The target was a glyoxalase from Mycobacteriales, or possibly one domain of it. Its site spanned helices, strands and loops, with basic side chains alongside aromatic and aliphatic ones.

Target sequence: MSSVFFADIPETEPIWKNAVGDSALEIRHVGTYVELRFPDAITIDRRSTGARHAVWYSCLGALDHARVVQFDKDALRIVADSGS

Starting minibinder, 94 residues: SMVLALAMKLLGVVLQALEEKGVAEAAEDDLDSLMQKAIDVAQLSRSNPKKAKKILKEIGEEIKEVVKKYGLSKKDEKEFMKIVKQVGKAIDAN

Computed backbone of the complex, before any changes:
Amino acid sequence: MSSVFFADIPETEPIWKNAVGDSALEIRHVGTYVELRFPDAITIDRRSTGARHAVWYSCLGALDHARVVQFDKDALRIVADSGS
Amino acid sequence: SMVLALAMKLLGVVLQALEEKGVAEAAEDDLDSLMQKAIDVAQLSRSNPKKAKKILKEIGEEIKEVVKKYGLSKKDEKEFMKIVKQVGKAIDAN
């Protein structure tokens, strides 16, 4: 199981609410973060979020057993990664 | 990781300055380039810290070009470069 963390502020809500995974995502509030838990991959289409550029490019807080494979003007795509 | 957090902070302050100038949309290609390098730095910071440091130097150079291209202030540039230095220290601390 892999995780991605976003700051738990109103500006990031459209970002993690628009996340799409292969399976149902688990959302948890952990300290000052929102944690999305996913088994394989998630994708967030930037234009669907309506996020300002400053929020979009700075939204990523932390990763756990995960690797970013795309983060640009079009999308944030993150895949599971055991670190091996 | 601390490297990832600092790299994202750097992109955030650069973007905020560009948004205050009203040029964030015009700067999307420059931002994508900086973001790709920032992600590479974070993901290489433990496995290949020498390469991560080299890419971080490229980030610093690109930030200076962005400052010049979009007319950002010298005060902003100093703040950006301070965070670049903090990223470098975080790589060394791994």
């Amino acid at each position: 199981m892999s995780s991605v963390f976003f700051a738990d502020i109103p500006e990031t809500e459209p970002i993690w609410k628009n996340a799409v995974g292969d399976s149902a995502l688990e959302i948890r509030h952990v300290g000052t973060y929102v944690e999305l838990r996913f088994p394989d991959a998630i994708t967030i289409d930037r234009r669907s979020t309506g996020a300002r550029h400053a929020v979009w490019y700075s939204c990523l807080g932390a990763l756990d057993h995960a690797r970013v494979v795309q983060f640009d003007k079009d999308a944030l795509r993150i895949v599971a990664d055991s670190g091996s | 990781s601390m490297v990832l957090a600092l790299a994202m902070k750097l992109l955030g302050v650069v973007l905020q300055a560009l948004e205050e100038k009203g040029v964030a949309e015009a700067a999307e290609d420059d931002l994508d380039s900086l973001m790709q390098k920032a992600i590479d730095v974070a993901q290489l910071s433990r496995s290949n810290p020498k390469k991560a440091k080299k890419i971080l130097k490229e980030i610093g150079e690109e930030i200076k070009e962005v400052v010049k291209k979009y007319g950002l202030s010298k005060k902003d540039e100093k703040e950006f470069m301070k965070i670049v230095k903090q990223v470098g220290k975080a790589i060394d601390a791994n």

All structures and outcomes were computed, and none was measured in the laboratory. Each variant was compared with the parent, the best design up to that point.

The first round changed Asp32 to Asn in binder helix 2. The aspartate had hydrogen-bonded to target Tyr57, rested against Asp72, and held Lys73 through a salt bridge and a backbone hydrogen bond. The variant greatly underperformed the parent in silico. No reliable binding arrangement emerged, suggesting that a similar shape could not replace the negative charge.

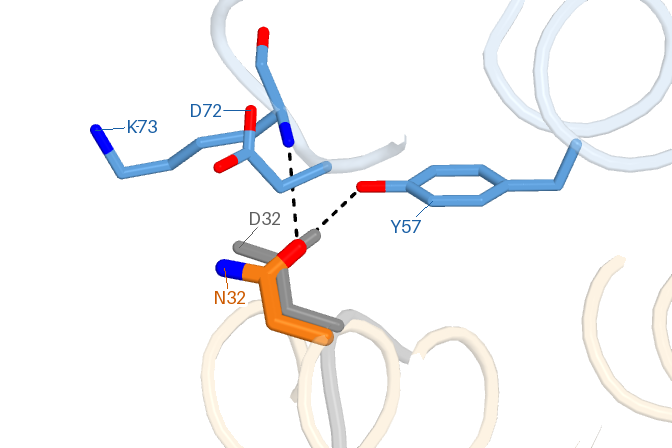
Asp32 to Asn beside target Tyr57, Asp72 and Lys73, with the old side chain gray, the new one orange and target residues blue. Throughout, dashed lines are the polar contacts of just the one model drawn; the description keeps to bonds found in a majority of the models.

Round two changed Asp32 to Trp, at the same contacts with target Tyr57, Asp72 and Lys73. This too underperformed badly. The binder could not be placed with confidence, probably because the indole removed the charge and added bulk.

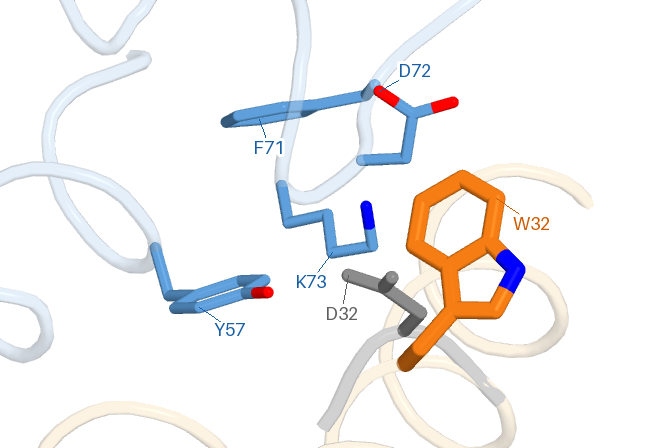
Asp32 to Trp near target Tyr57, Phe71, Asp72 and Lys73.

In binder helix 1, Glu19 formed a salt bridge with target Arg52 and a hydrogen bond to the Ala54 backbone. Round three changed Glu19 to Val, which underperformed by a wide margin. The complex became uncertain, plausibly because valine's side chain can form neither interaction.

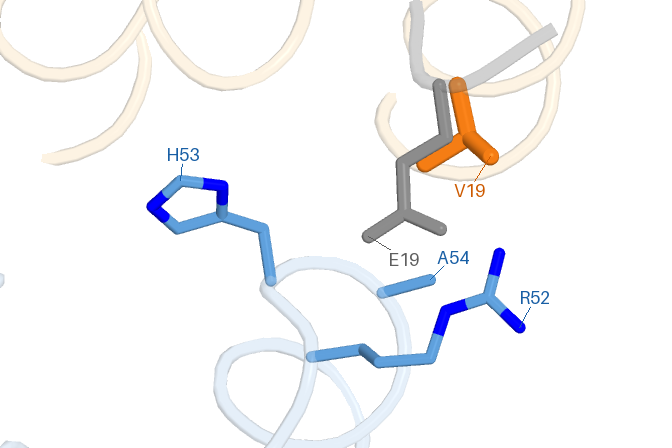
Glu19 to Val near target Arg52, His53 and Ala54.

Round four combined Glu28 to Asp with Met35 to Gln in helix 2. Glu28 had paired with target Arg46, hydrogen-bonded to His53 and touched Lys73, while Met35 lay against target Tyr57 and Phe71. The pair underperformed. Gln35 added a hydrogen bond to the target Tyr57 backbone, but the shorter Asp28 lost the salt bridge, a possible cause that this round could not isolate.

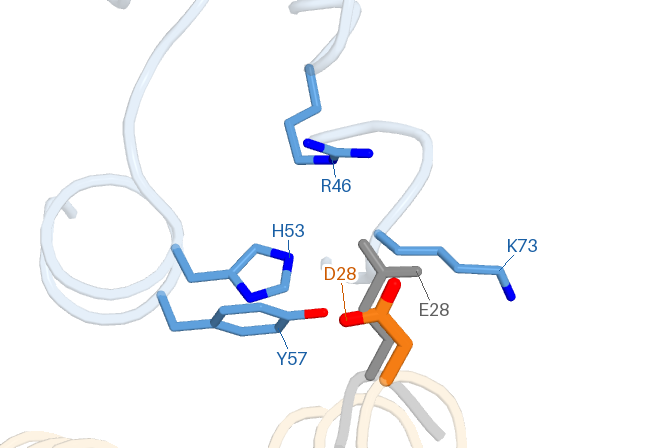
Glu28 to Asp near target Arg46, His53, Tyr57 and Lys73.

Met35 to Trp, in round five, altered the side chain lying against target Tyr57 and Phe71. The design underperformed severely and had no dependable placement. A rigid indole may not have fitted where flexible methionine had.

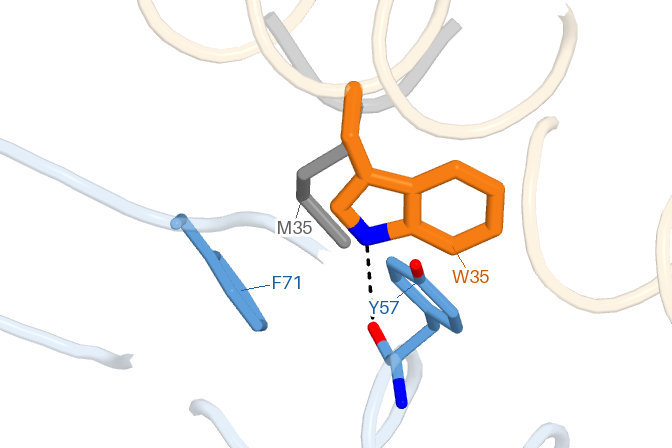
Met35 to Trp beside target Tyr57 and Phe71.

Round six made two edits: Val23 to Ile, at a loop position without lasting target contact, and Ile39 to Phe, where helix 2 met target Val68 and Phe71. Together they greatly underperformed, leaving no credible complex. Crowding by the new ring was plausible, although neither edit was tested alone.

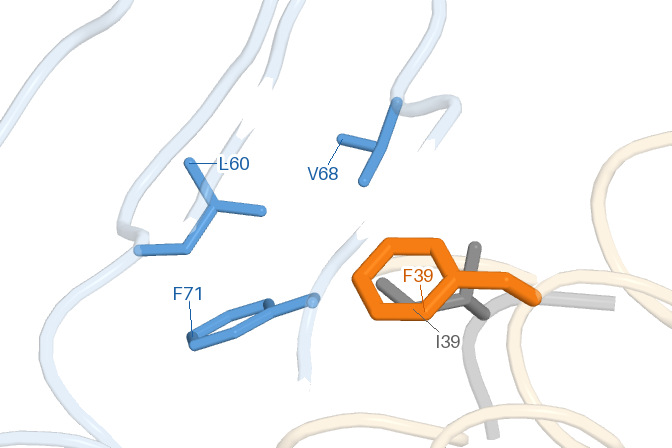
Ile39 to Phe near target Leu60, Val68 and Phe71.

In round seven, Glu19 to Asn replaced the partner of target Arg52 and Ala54. It underperformed the parent. The shorter, neutral amide only grazed Ala54, and a new contact between binder Glu25 and target His53 apparently did not make up for the lost bonds.

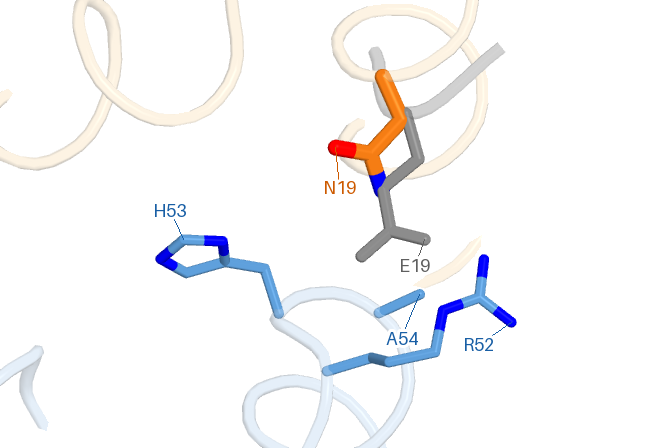
Glu19 to Asn beside target Arg52, His53 and Ala54.

Round eight changed Leu11 to Met, at a helix 1 position that just brushed target Tyr57. The variant outperformed the parent in silico and took its place. Met11 touched Tyr57 only lightly as well, so the contacts did not explain the gain.

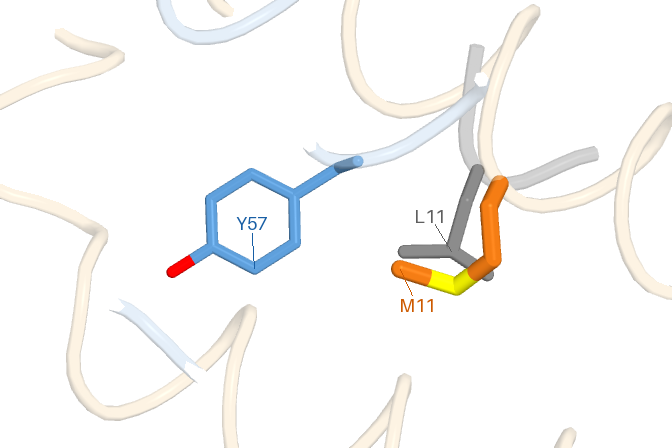
Leu11 to Met beside target Tyr57.

With Met11 carried forward, round nine repeated Met35 to Trp against target Tyr57 and Phe71. Again it underperformed heavily and gave no reliable complex, consistent with limited room beside those rings.

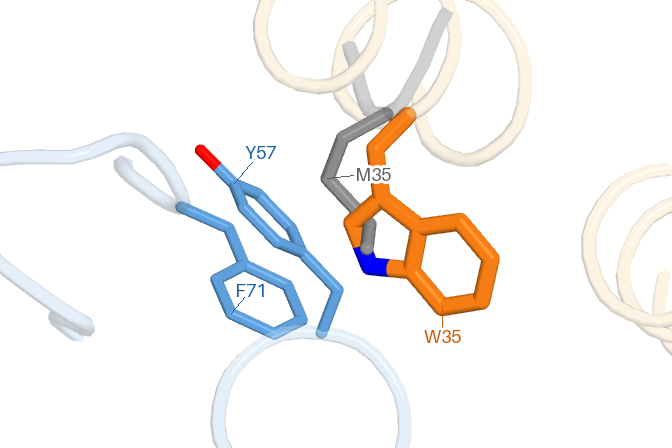
Met35 to Trp with target Tyr57 and Phe71.

Round ten paired Glu19 to Lys with Glu28 to Leu, replacing the salt-bridge partners of target Arg52 and Arg46, respectively. The result greatly underperformed. Lys19 put a positive charge near Arg52, and Leu28 still touched target His53 and Lys73 but made no polar bonds. Repulsion and lost charge pairing may both have contributed.

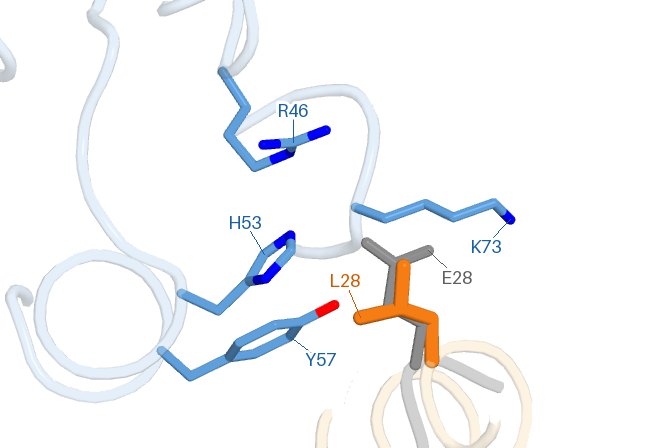
Glu28 to Leu near target Arg46, His53, Tyr57 and Lys73.

Gln36 to Glu and Gln43 to Lys followed in round eleven, both in helix 2. Gln36 had no persistent target contact, whereas Gln43 touched target Arg67 and Val68 and hydrogen-bonded to the latter's backbone. This variant underperformed. Neither new residue engaged the target steadily, though binder Met8 gained contact with target Ser58. Losing the Gln43 contacts was a likely cost, but the edits were not separated.

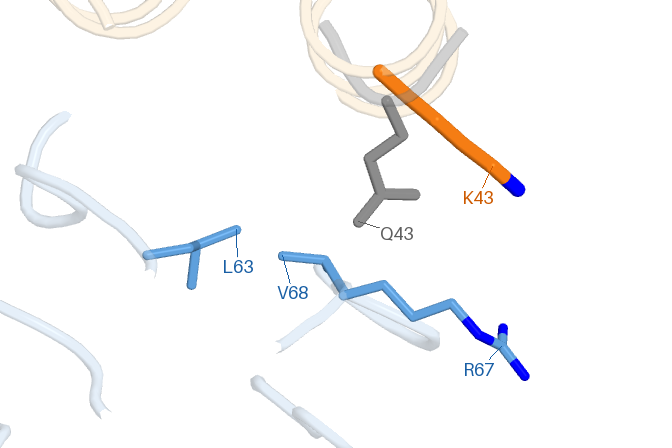
Gln43 to Lys near target Leu63, Arg67 and Val68.

Round twelve changed Leu4 to Met, where helix 1 nestled against target Leu60, Ala62 and Leu63. The edit underperformed in silico. Met4 merely skimmed Leu63, and binder Asp29 lost its salt bridge with target Lys73. Branched leucine probably filled this nonpolar patch better.

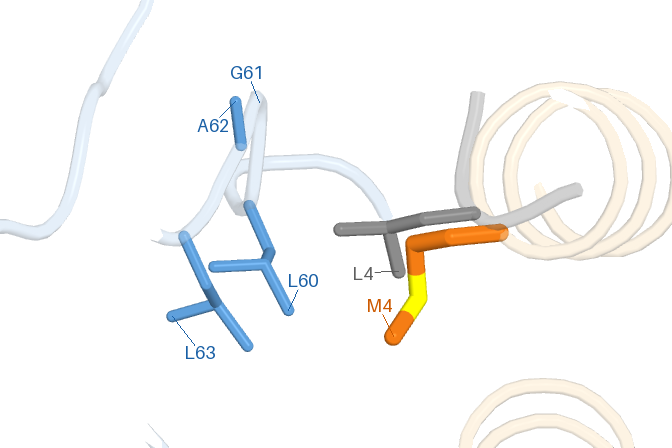
Leu4 to Met near target Leu60, Gly61, Ala62 and Leu63.

Round thirteen combined Glu19 to Ile, facing target Arg52 and Ala54, with Gln43 to Ala, facing target Arg67 and Val68. The design underperformed by a large margin, and its position on the target was unresolved. Removing polar bonds from both helices was the likely reason.

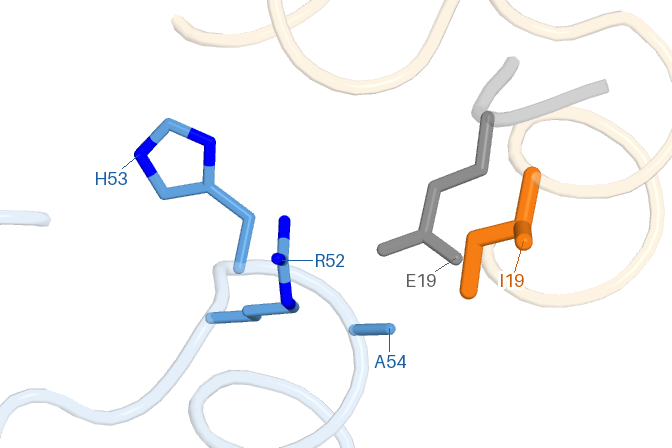
Glu19 to Ile beside target Arg52, His53 and Ala54.

In round fourteen, Glu19 to His put an imidazole in place of the carboxylate bonded to target Arg52 and Ala54. It markedly underperformed. His19 made no sustained target contact, reinforcing the inference that this position needed glutamate's charge and reach.

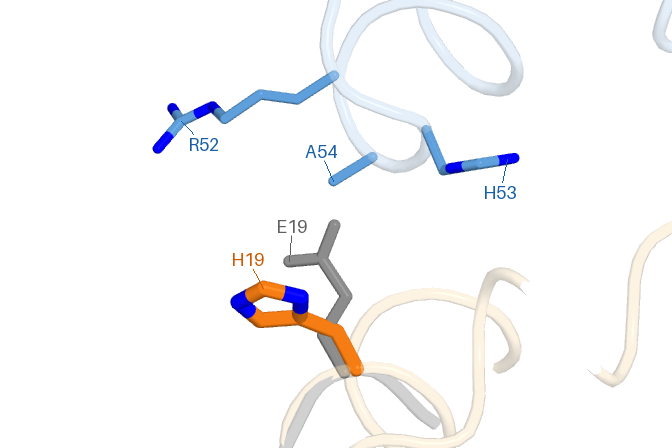
Glu19 to His with target Arg52, His53 and Ala54.

Round fifteen made Met35 to Gln alone, at the contact with target Tyr57 and Phe71. It greatly outperformed the parent in silico and was carried forward. Gln35 kept both ring contacts and hydrogen-bonded to the Tyr57 backbone. Binder Met8 also gained contact with target Ser58, while binder Gln16 hydrogen-bonded to target Arg52 and binder Glu19 settled against that arginine. Glutamine apparently offered methionine's slim shape with a useful polar tip. This pointed to Glu28 to Asp as the liability in round four, although that parent had lacked Met11.

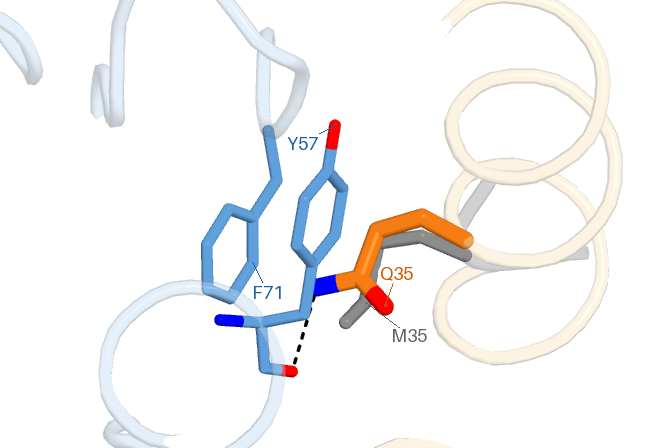
Met35 to Gln beside target Tyr57 and Phe71.

Round sixteen changed Gln16 to Leu in helix 1, replacing the new hydrogen-bond partner of target Arg52. The variant roughly matched the parent, which was retained. Leu16 leaned on target Ala54, perhaps offsetting the loss of that bond and of binder Glu19's close packing against Arg52.

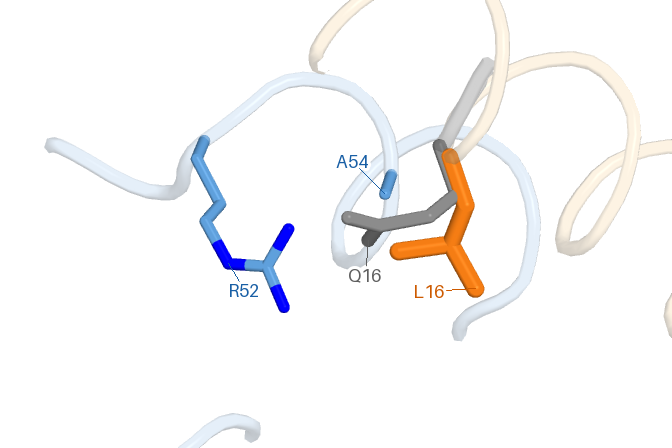
Gln16 to Leu near target Arg52 and Ala54.

Round seventeen joined Leu15 to Val with Ala24 to Asp. Leu15, in helix 1, had touched target His53, Ala54 and Tyr57, and Ala24, in the binder loop, had touched His53. The combination outperformed the parent and replaced it. Val15 kept the same partners, Asp24 added a hydrogen bond to target His53, and binder Glu25 came against that histidine too. The added bond may have helped, but neither edit could be credited alone.

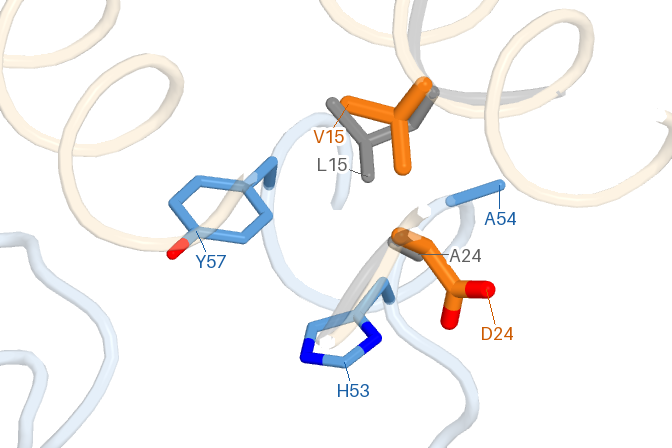
Leu15 to Val and Ala24 to Asp near target His53, Ala54 and Tyr57.

Round eighteen changed Val15 to Ala, shortening the side chain against target His53, Ala54 and Tyr57. It performed about level with the parent, so valine stayed. Ala15 no longer reached Tyr57, while binder Glu19 gained contact with target His53, suggesting that bulk at position 15 mattered little.

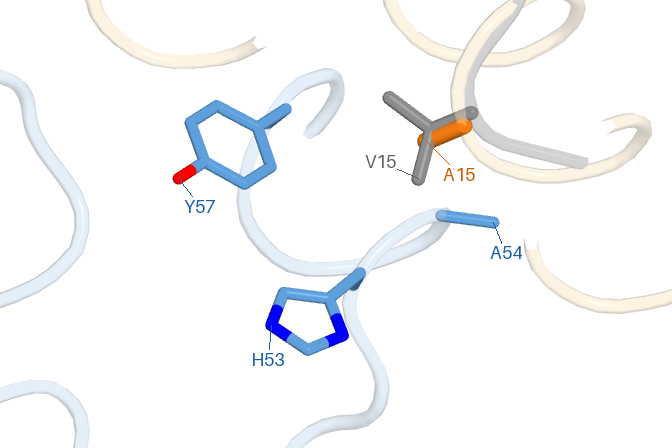
Val15 to Ala beside target His53, Ala54 and Tyr57.

The best design was that of round seventeen, carrying Leu11 to Met, Leu15 to Val, Ala24 to Asp and Met35 to Gln. It greatly outperformed the start in silico, with a confidently predicted interface.

Final sequence: SMVLALAMKLMGVVVQALEEKGVDEAAEDDLDSLQQKAIDVAQLSRSNPKKAKKILKEIGEEIKEVVKKYGLSKKDEKEFMKIVKQVGKAIDAN

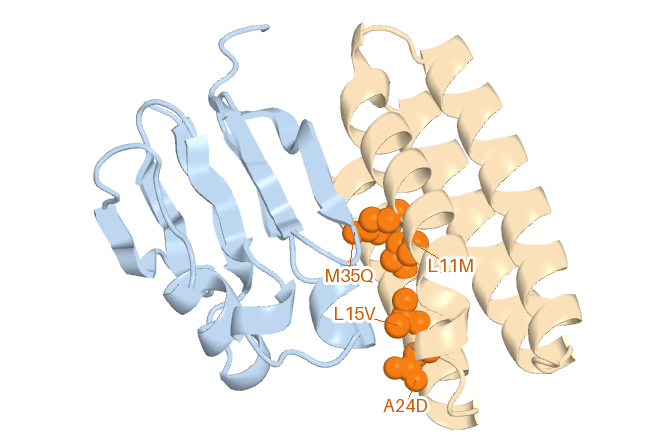
The final complex, with the target pale blue, the binder pale orange and side chains that differ from the start as orange spheres.

Overall, the predictions favored acidic binder residues facing the target's basic ones: Glu19 at Arg52, Asp32 at Lys73 and, on less direct evidence, Glu28 at Arg46. At binder position 35 they favored glutamine, which could lie against target Tyr57 and Phe71 while bonding to the backbone. Leucine was preferred at binder position 4 and methionine at 11, while 15 and 16 tolerated the alternatives tried. Support for binder Asp24, Ile39 and Gln43 came only from paired edits. The changes to avoid for predicted binding were removing the negative charge at 19 or 32, placing a large aromatic at 35 or possibly 39, and probably shortening Glu28.